Side-chain replacements in a nanobody designed against a DUF4258 protein

The target was a DUF4258 domain-containing protein from Chloroflexota, possibly a single domain of it. The site consisted mainly of strands and loops rich in aspartate and glutamate.

Target sequence: MQIIYTRHARQRMKKRKVTTKQVEETLTYPDKVEPGDNGGDIAIRRYGGREVRVIYGEPEENNYVVYTVIKPRIR

Starting nanobody (VHH) sequence: QVQLVESGGGLVQTGDSLRLSCAASGRTRRIQILGWFRQAPGKERELVAAISRKLDISYYADFAKGRFTISRDNAKNMLYLRMSSLKPEDTAVYYCAASRSFSRYDGSVEFYYWGQGTQVTVSS

Every structure and outcome here came from computational prediction, and none was measured in an assay. Residues are numbered sequentially along each chain, without an antibody scheme. Each round modified the best design so far, called the template, and was compared with it.

The first round made the replacement Ser103Asp in CDR3, where the serine only grazed the target's Asp31 and Lys32. The variant ranked better and became the template. Asp103 lay against target Lys32 and formed a salt bridge with it, which probably outweighed the loss of a hydrogen bond from binder Tyr105 to target Asp31.

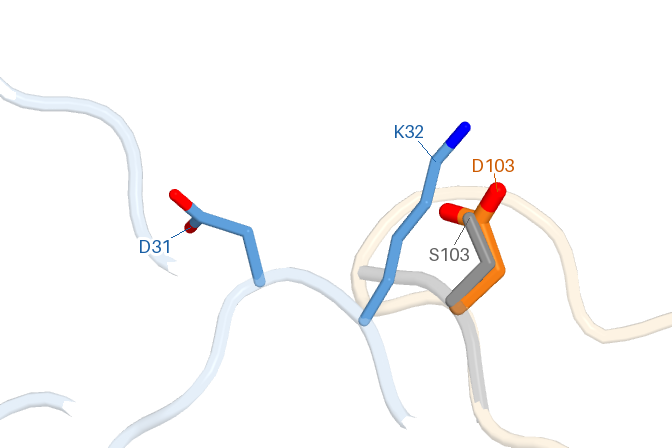
Ser103Asp beside target Asp31 and Lys32, with the old side chain gray, the new one orange and target residues blue. Throughout, dashed lines are the polar contacts of just the one model drawn; a bond that most other predictions lack is treated as absent in the text.

Round two tested Arg30Glu in CDR1. The arginine rested on target Gly39, hydrogen-bonded to its backbone and formed a salt bridge with target Asp41. Predicted binding was sharply reduced. The variant could not be placed reliably, plausibly because glutamate would repel Asp41 and could not donate the hydrogen bond.

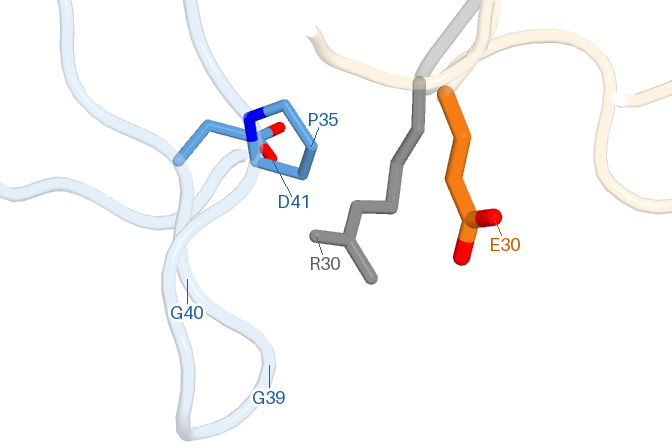
Arg30Glu laid onto the template's pose, with target Pro35, Gly39, Gly40 and Asp41.

Ser101Gly removed a CDR3 side chain at a position hydrogen-bonded to target Glu34. This design ranked far worse and had no dependable binding geometry. Losing the hydroxyl may have mattered, and glycine may also have made the loop too flexible.

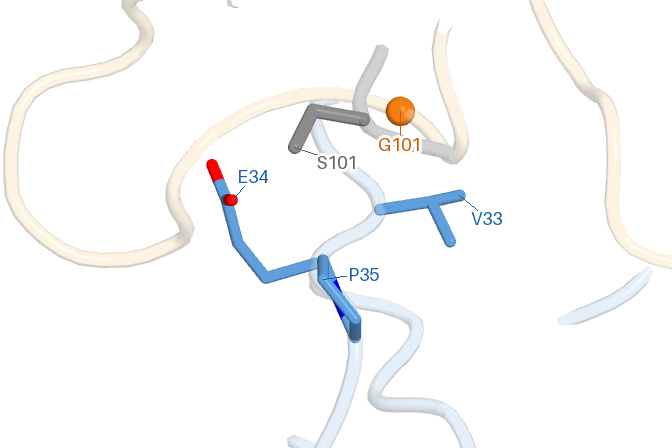
Ser101Gly laid onto the template's pose, with target Val33, Glu34 and Pro35.

In CDR2, Lys54Trp replaced a lysine that formed a salt bridge with target Glu58 and a hydrogen bond with target Tyr64. A large reduction in predicted binding followed, and the arrangement of the complex became uncertain. Either the bulk of tryptophan or the missing charge could have been responsible.

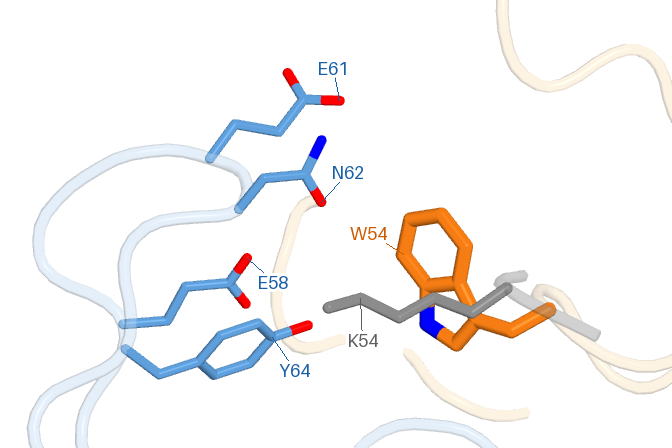
Lys54Trp with target Glu58, Glu61, Asn62 and Tyr64.

Lys54Gln offered the same target partners, Glu58 and Tyr64, a neutral, polar side chain nearer to lysine in size. It ranked far worse, again without a reliable placement. Bulk alone therefore seemed an unlikely explanation, since the shared feature of the two replacements was the loss of a positive charge beside target glutamates.

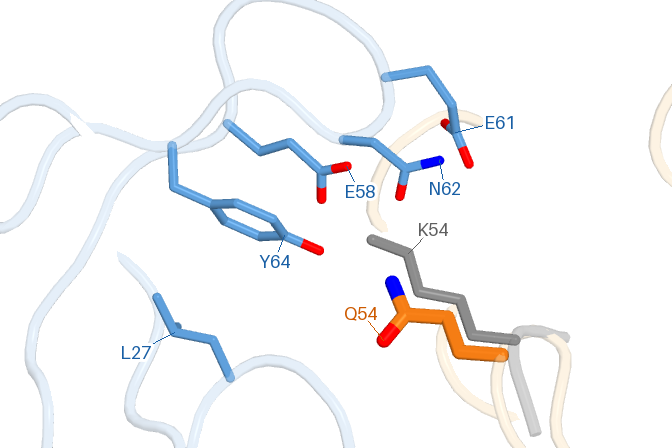
Lys54Gln laid onto the template's pose, with target Glu58, Glu61, Asn62 and Tyr64.

Round six introduced Arg104Ser in CDR3. The arginine hydrogen-bonded to target Tyr29 and Pro30 and held target Asp31 through a salt bridge and a backbone-to-backbone hydrogen bond, although it sat near the like charge of target Arg45. Predicted binding was greatly reduced, and no trustworthy pose emerged. Serine could in principle keep the backbone bond, so the arginine's reach and charge were the likelier losses.

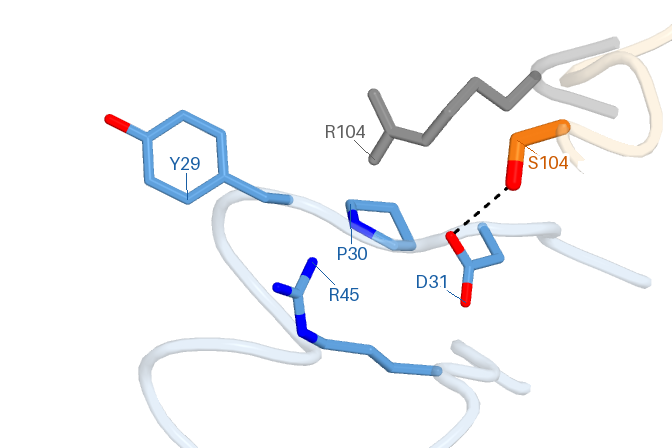
Arg104Ser with target Tyr29, Pro30, Asp31 and Arg45.

Two CDR3 replacements, Ser101Arg and Gly107Pro, were then made together. Ser101 hydrogen-bonded to target Glu34, while Gly107 had no consistent contact with the target. The pair ranked better, and both entered the template. Arg101 formed a salt bridge with Glu34 and lay against target Pro35, while binder Phe102 lost contact with target Pro30 and Lys32. Pro107 found no steady partner but might have stiffened the loop, so this round could not divide the credit.

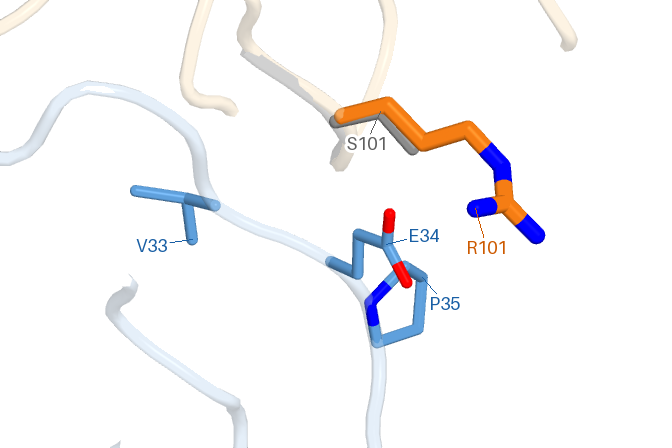
Ser101Arg with target Val33, Glu34 and Pro35.

Arg29Leu changed a CDR1 residue that lay against target Glu58 and Glu60. Predicted binding was essentially unchanged, and the template kept its arginine. Leucine rested on target Glu60 and Glu61. The arginine had formed no salt bridge despite its acidic neighbours, which may be why its charge was dispensable.

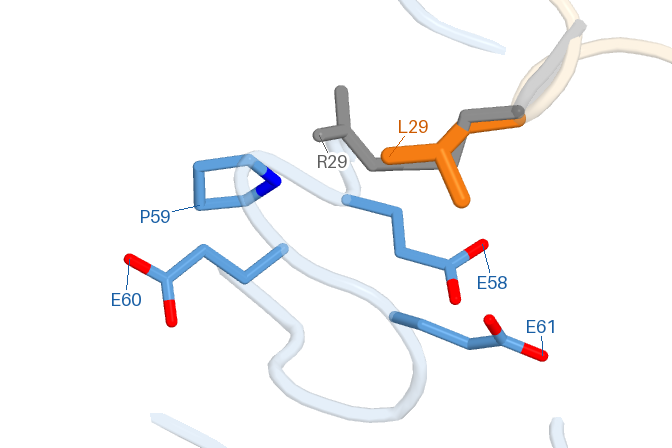
Arg29Leu with target Glu58, Pro59, Glu60 and Glu61.

Also in CDR1, Gln32His replaced a glutamine touching target Val33. The variant ranked about level and was not carried forward. Histidine kept that contact and hydrogen-bonded to target Asp41, and binder Phe102 regained contact with target Lys32. However, binder Arg100 lost its salt bridge to Asp41, so the gains and the loss may have cancelled.

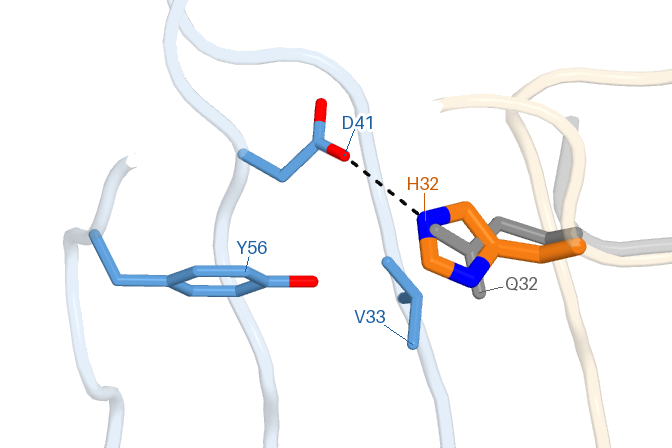
Gln32His with target Val33, Asp41 and Tyr56.

Round ten tested Phe102Leu in CDR3. The phenylalanine packed against target Val33, and their backbones shared a hydrogen bond. The design ranked far worse and could not be docked with confidence. Leucine is also hydrophobic, so the larger, flat ring was probably needed to seat the loop against the target strand.

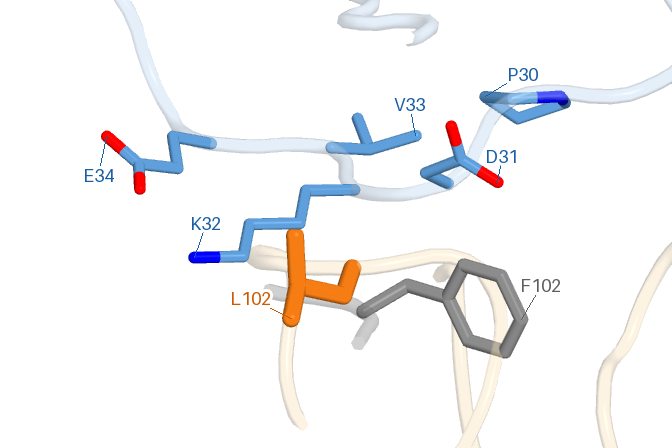
Phe102Leu laid onto the template's pose, with target Pro30 through Glu34.

Arg53Ser in CDR2 was combined with Arg104His in CDR3. Arg53 formed a salt bridge with target Glu61, while Arg104 formed one with target Asp31 and bonded to the backbone of target Tyr29, Pro30 and Asp31. Predicted binding was strongly reduced. Ser53 had no steady partner, and His104 kept only the packing and backbone bond with Asp31. Links from binder Lys54 to target Tyr64 and from binder Arg100 to target Asp41 also disappeared. Removing two positive charges from an acidic interface was a likely cause, but neither replacement was isolated.

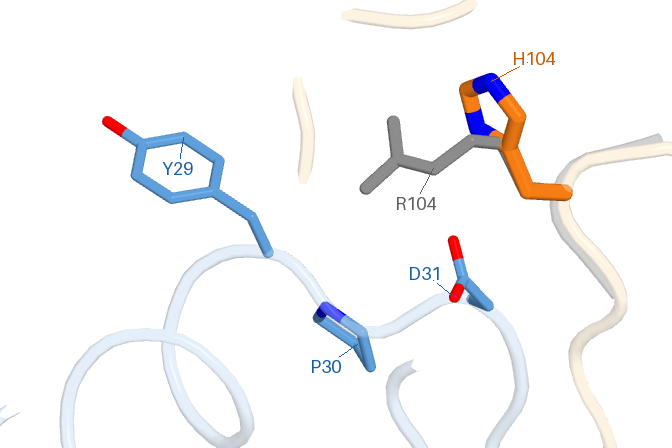
Arg104His with target Tyr29, Pro30 and Asp31.

Round twelve paired Arg100Gly with Tyr105Lys in CDR3. Arg100 lay against target Pro35 and formed a salt bridge with target Asp41, whereas Tyr105 only brushed target Asp31. The pair ranked worse. Gly100 made marginal contact with target Val33 through Pro35, and Lys105 made none that persisted. The arginine's lost interactions offered a plausible reason, though the lysine could also have contributed.

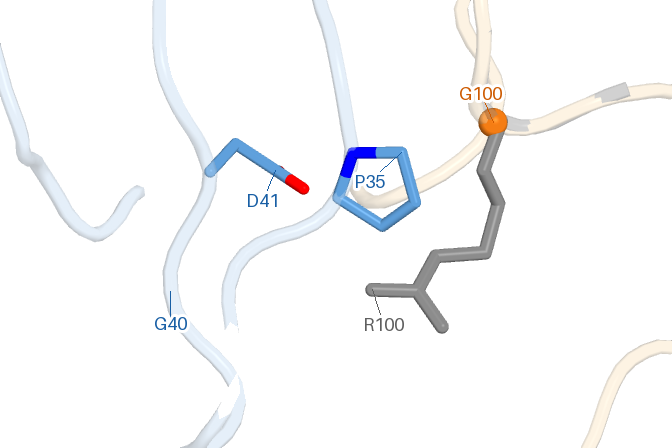
Arg100Gly with target Pro35, Gly40 and Asp41.

Tyr105Thr changed only the tyrosine that brushed target Asp31. Predicted binding stayed about the same, and the template was retained. Threonine did not steadily engage the target, suggesting that the ring had been adding little.

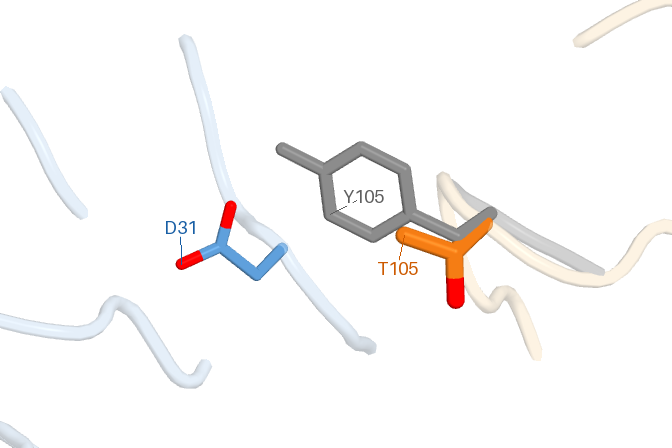
Tyr105Thr with target Asp31.

Arg100Asp reversed the charge of the CDR3 residue that touched target Pro35 and paired with target Asp41. This variant ranked worse. Asp100 still met Pro35, but the salt bridge was gone. Elsewhere, binder Arg29 left target Glu58 and Glu60, binder Tyr105 settled against target Asp31, and binder Arg104 was no longer close to target Arg45. As in round twelve, the result was consistent with a benefit from positive charge near Asp41.

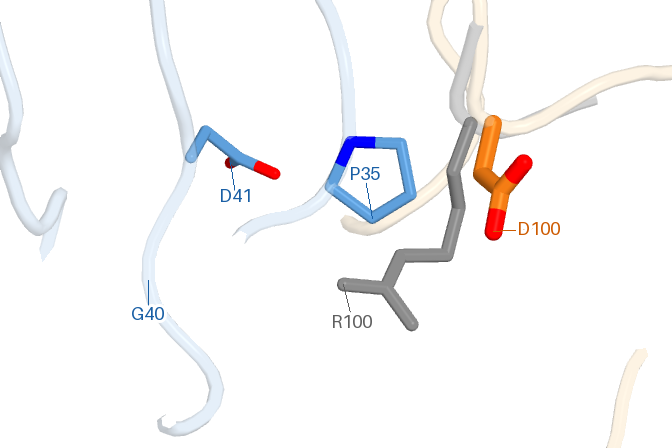
Arg100Asp with target Pro35, Gly40 and Asp41.

Tyr105Asp put a negative charge where the tyrosine lightly touched target Asp31. The ranking hardly moved, and the replacement was not kept. Asp105 had no lasting target contact, and binder Arg104 lost its hydrogen bond to the backbone of target Tyr29. The new carboxylate was probably too far from Asp31 for repulsion to matter.

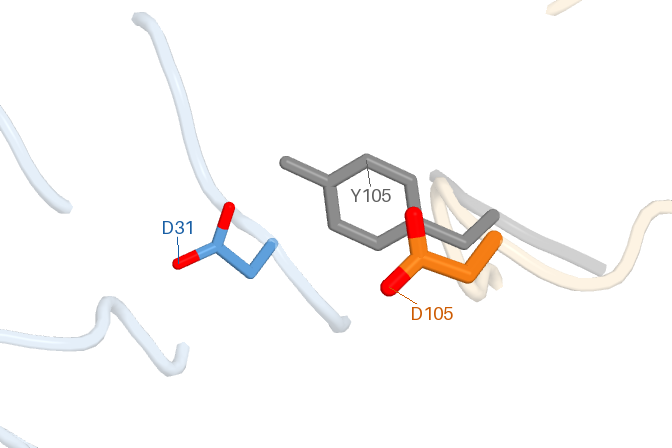
Tyr105Asp with target Asp31.

Arg101Ser restored the original serine, with Pro107 left in place. The arginine had paired with target Glu34 and rested on target Pro35. Predicted binding was reduced, and the serine only skimmed target Val33 through Pro35. This reversal isolated a contribution from Arg101, probably through its length and charge, while the value of Pro107 remained unsettled.

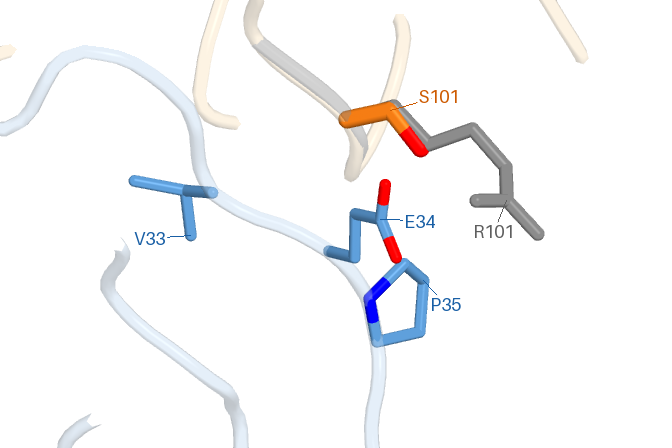
Arg101Ser with target Val33, Glu34 and Pro35.

Ile33Leu altered a CDR1 residue that had no steady contact with the target. Predicted binding was improved, and the variant became the template. Leucine likewise lacked a target partner, and binder Arg104 lost its hydrogen bond to the backbone of target Tyr29. The contacts did not explain the gain.

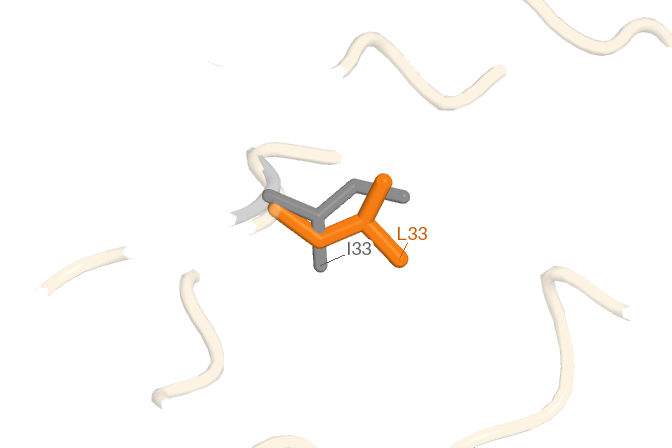
Ile33Leu, with no target residue close enough to be drawn.

Gln32His was tested again, now next to binder Leu33, with the glutamine still touching target Val33. It ranked about the same as the template and was not adopted. Histidine kept the Val33 contact and hydrogen-bonded to target Asp41, and binder Arg30 gained packing against that aspartate. Because Arg30 already paired with Asp41, a further partner may have added little.

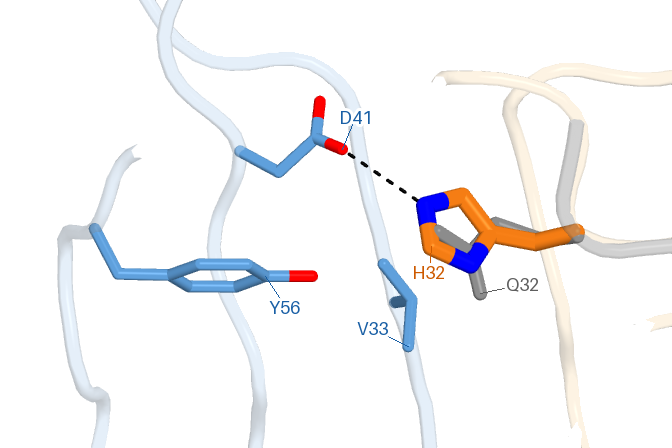
Gln32His with target Val33, Asp41 and Tyr56.

The best design overall came from round seventeen and carried Ile33Leu, Ser101Arg, Ser103Asp and Gly107Pro. It ranked far better than the starting nanobody, and its interface was predicted with confidence.

Final sequence: QVQLVESGGGLVQTGDSLRLSCAASGRTRRIQLLGWFRQAPGKERELVAAISRKLDISYYADFAKGRFTISRDNAKNMLYLRMSSLKPEDTAVYYCAASRRFDRYDPSVEFYYWGQGTQVTVSS

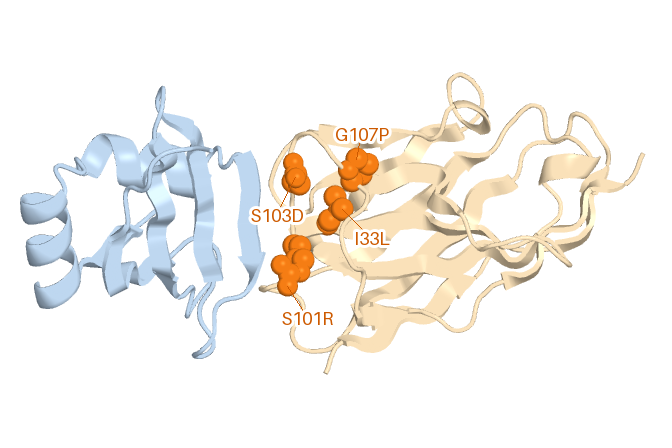
The final complex, with the target pale blue, the binder pale orange and side chains that differ from the start as orange spheres.

Taken together, the predictions favored long, positively charged binder side chains facing the target's acids: Arg30 at Asp41, Lys54 at Glu58 and Glu61, and Arg104 at Asp31. Binder Arg53 also paired with target Glu61 but was never changed alone. In CDR3, they favored an aromatic Phe102 against target Val33, with the backbones of binder residues 102 and 104 bonded to the target strand. Arginines at 100 and 101 beside target Pro35 and an aspartate at 103 beside target Lys32 were also preferred, although all three showed packing without their earlier salt bridges in the final model. Leucine was preferred to isoleucine at binder position 33, for no evident reason.

The predictions argued against removing the charge at binder position 54, reversing it at 30 or 100, shortening residues 101 or 104, and exchanging the ring at 102 for leucine. Binder positions 29, 32 and 105 tolerated the single replacements tried, so the models rewarded positive charge at particular positions, and not simply wherever a target acid lay nearby.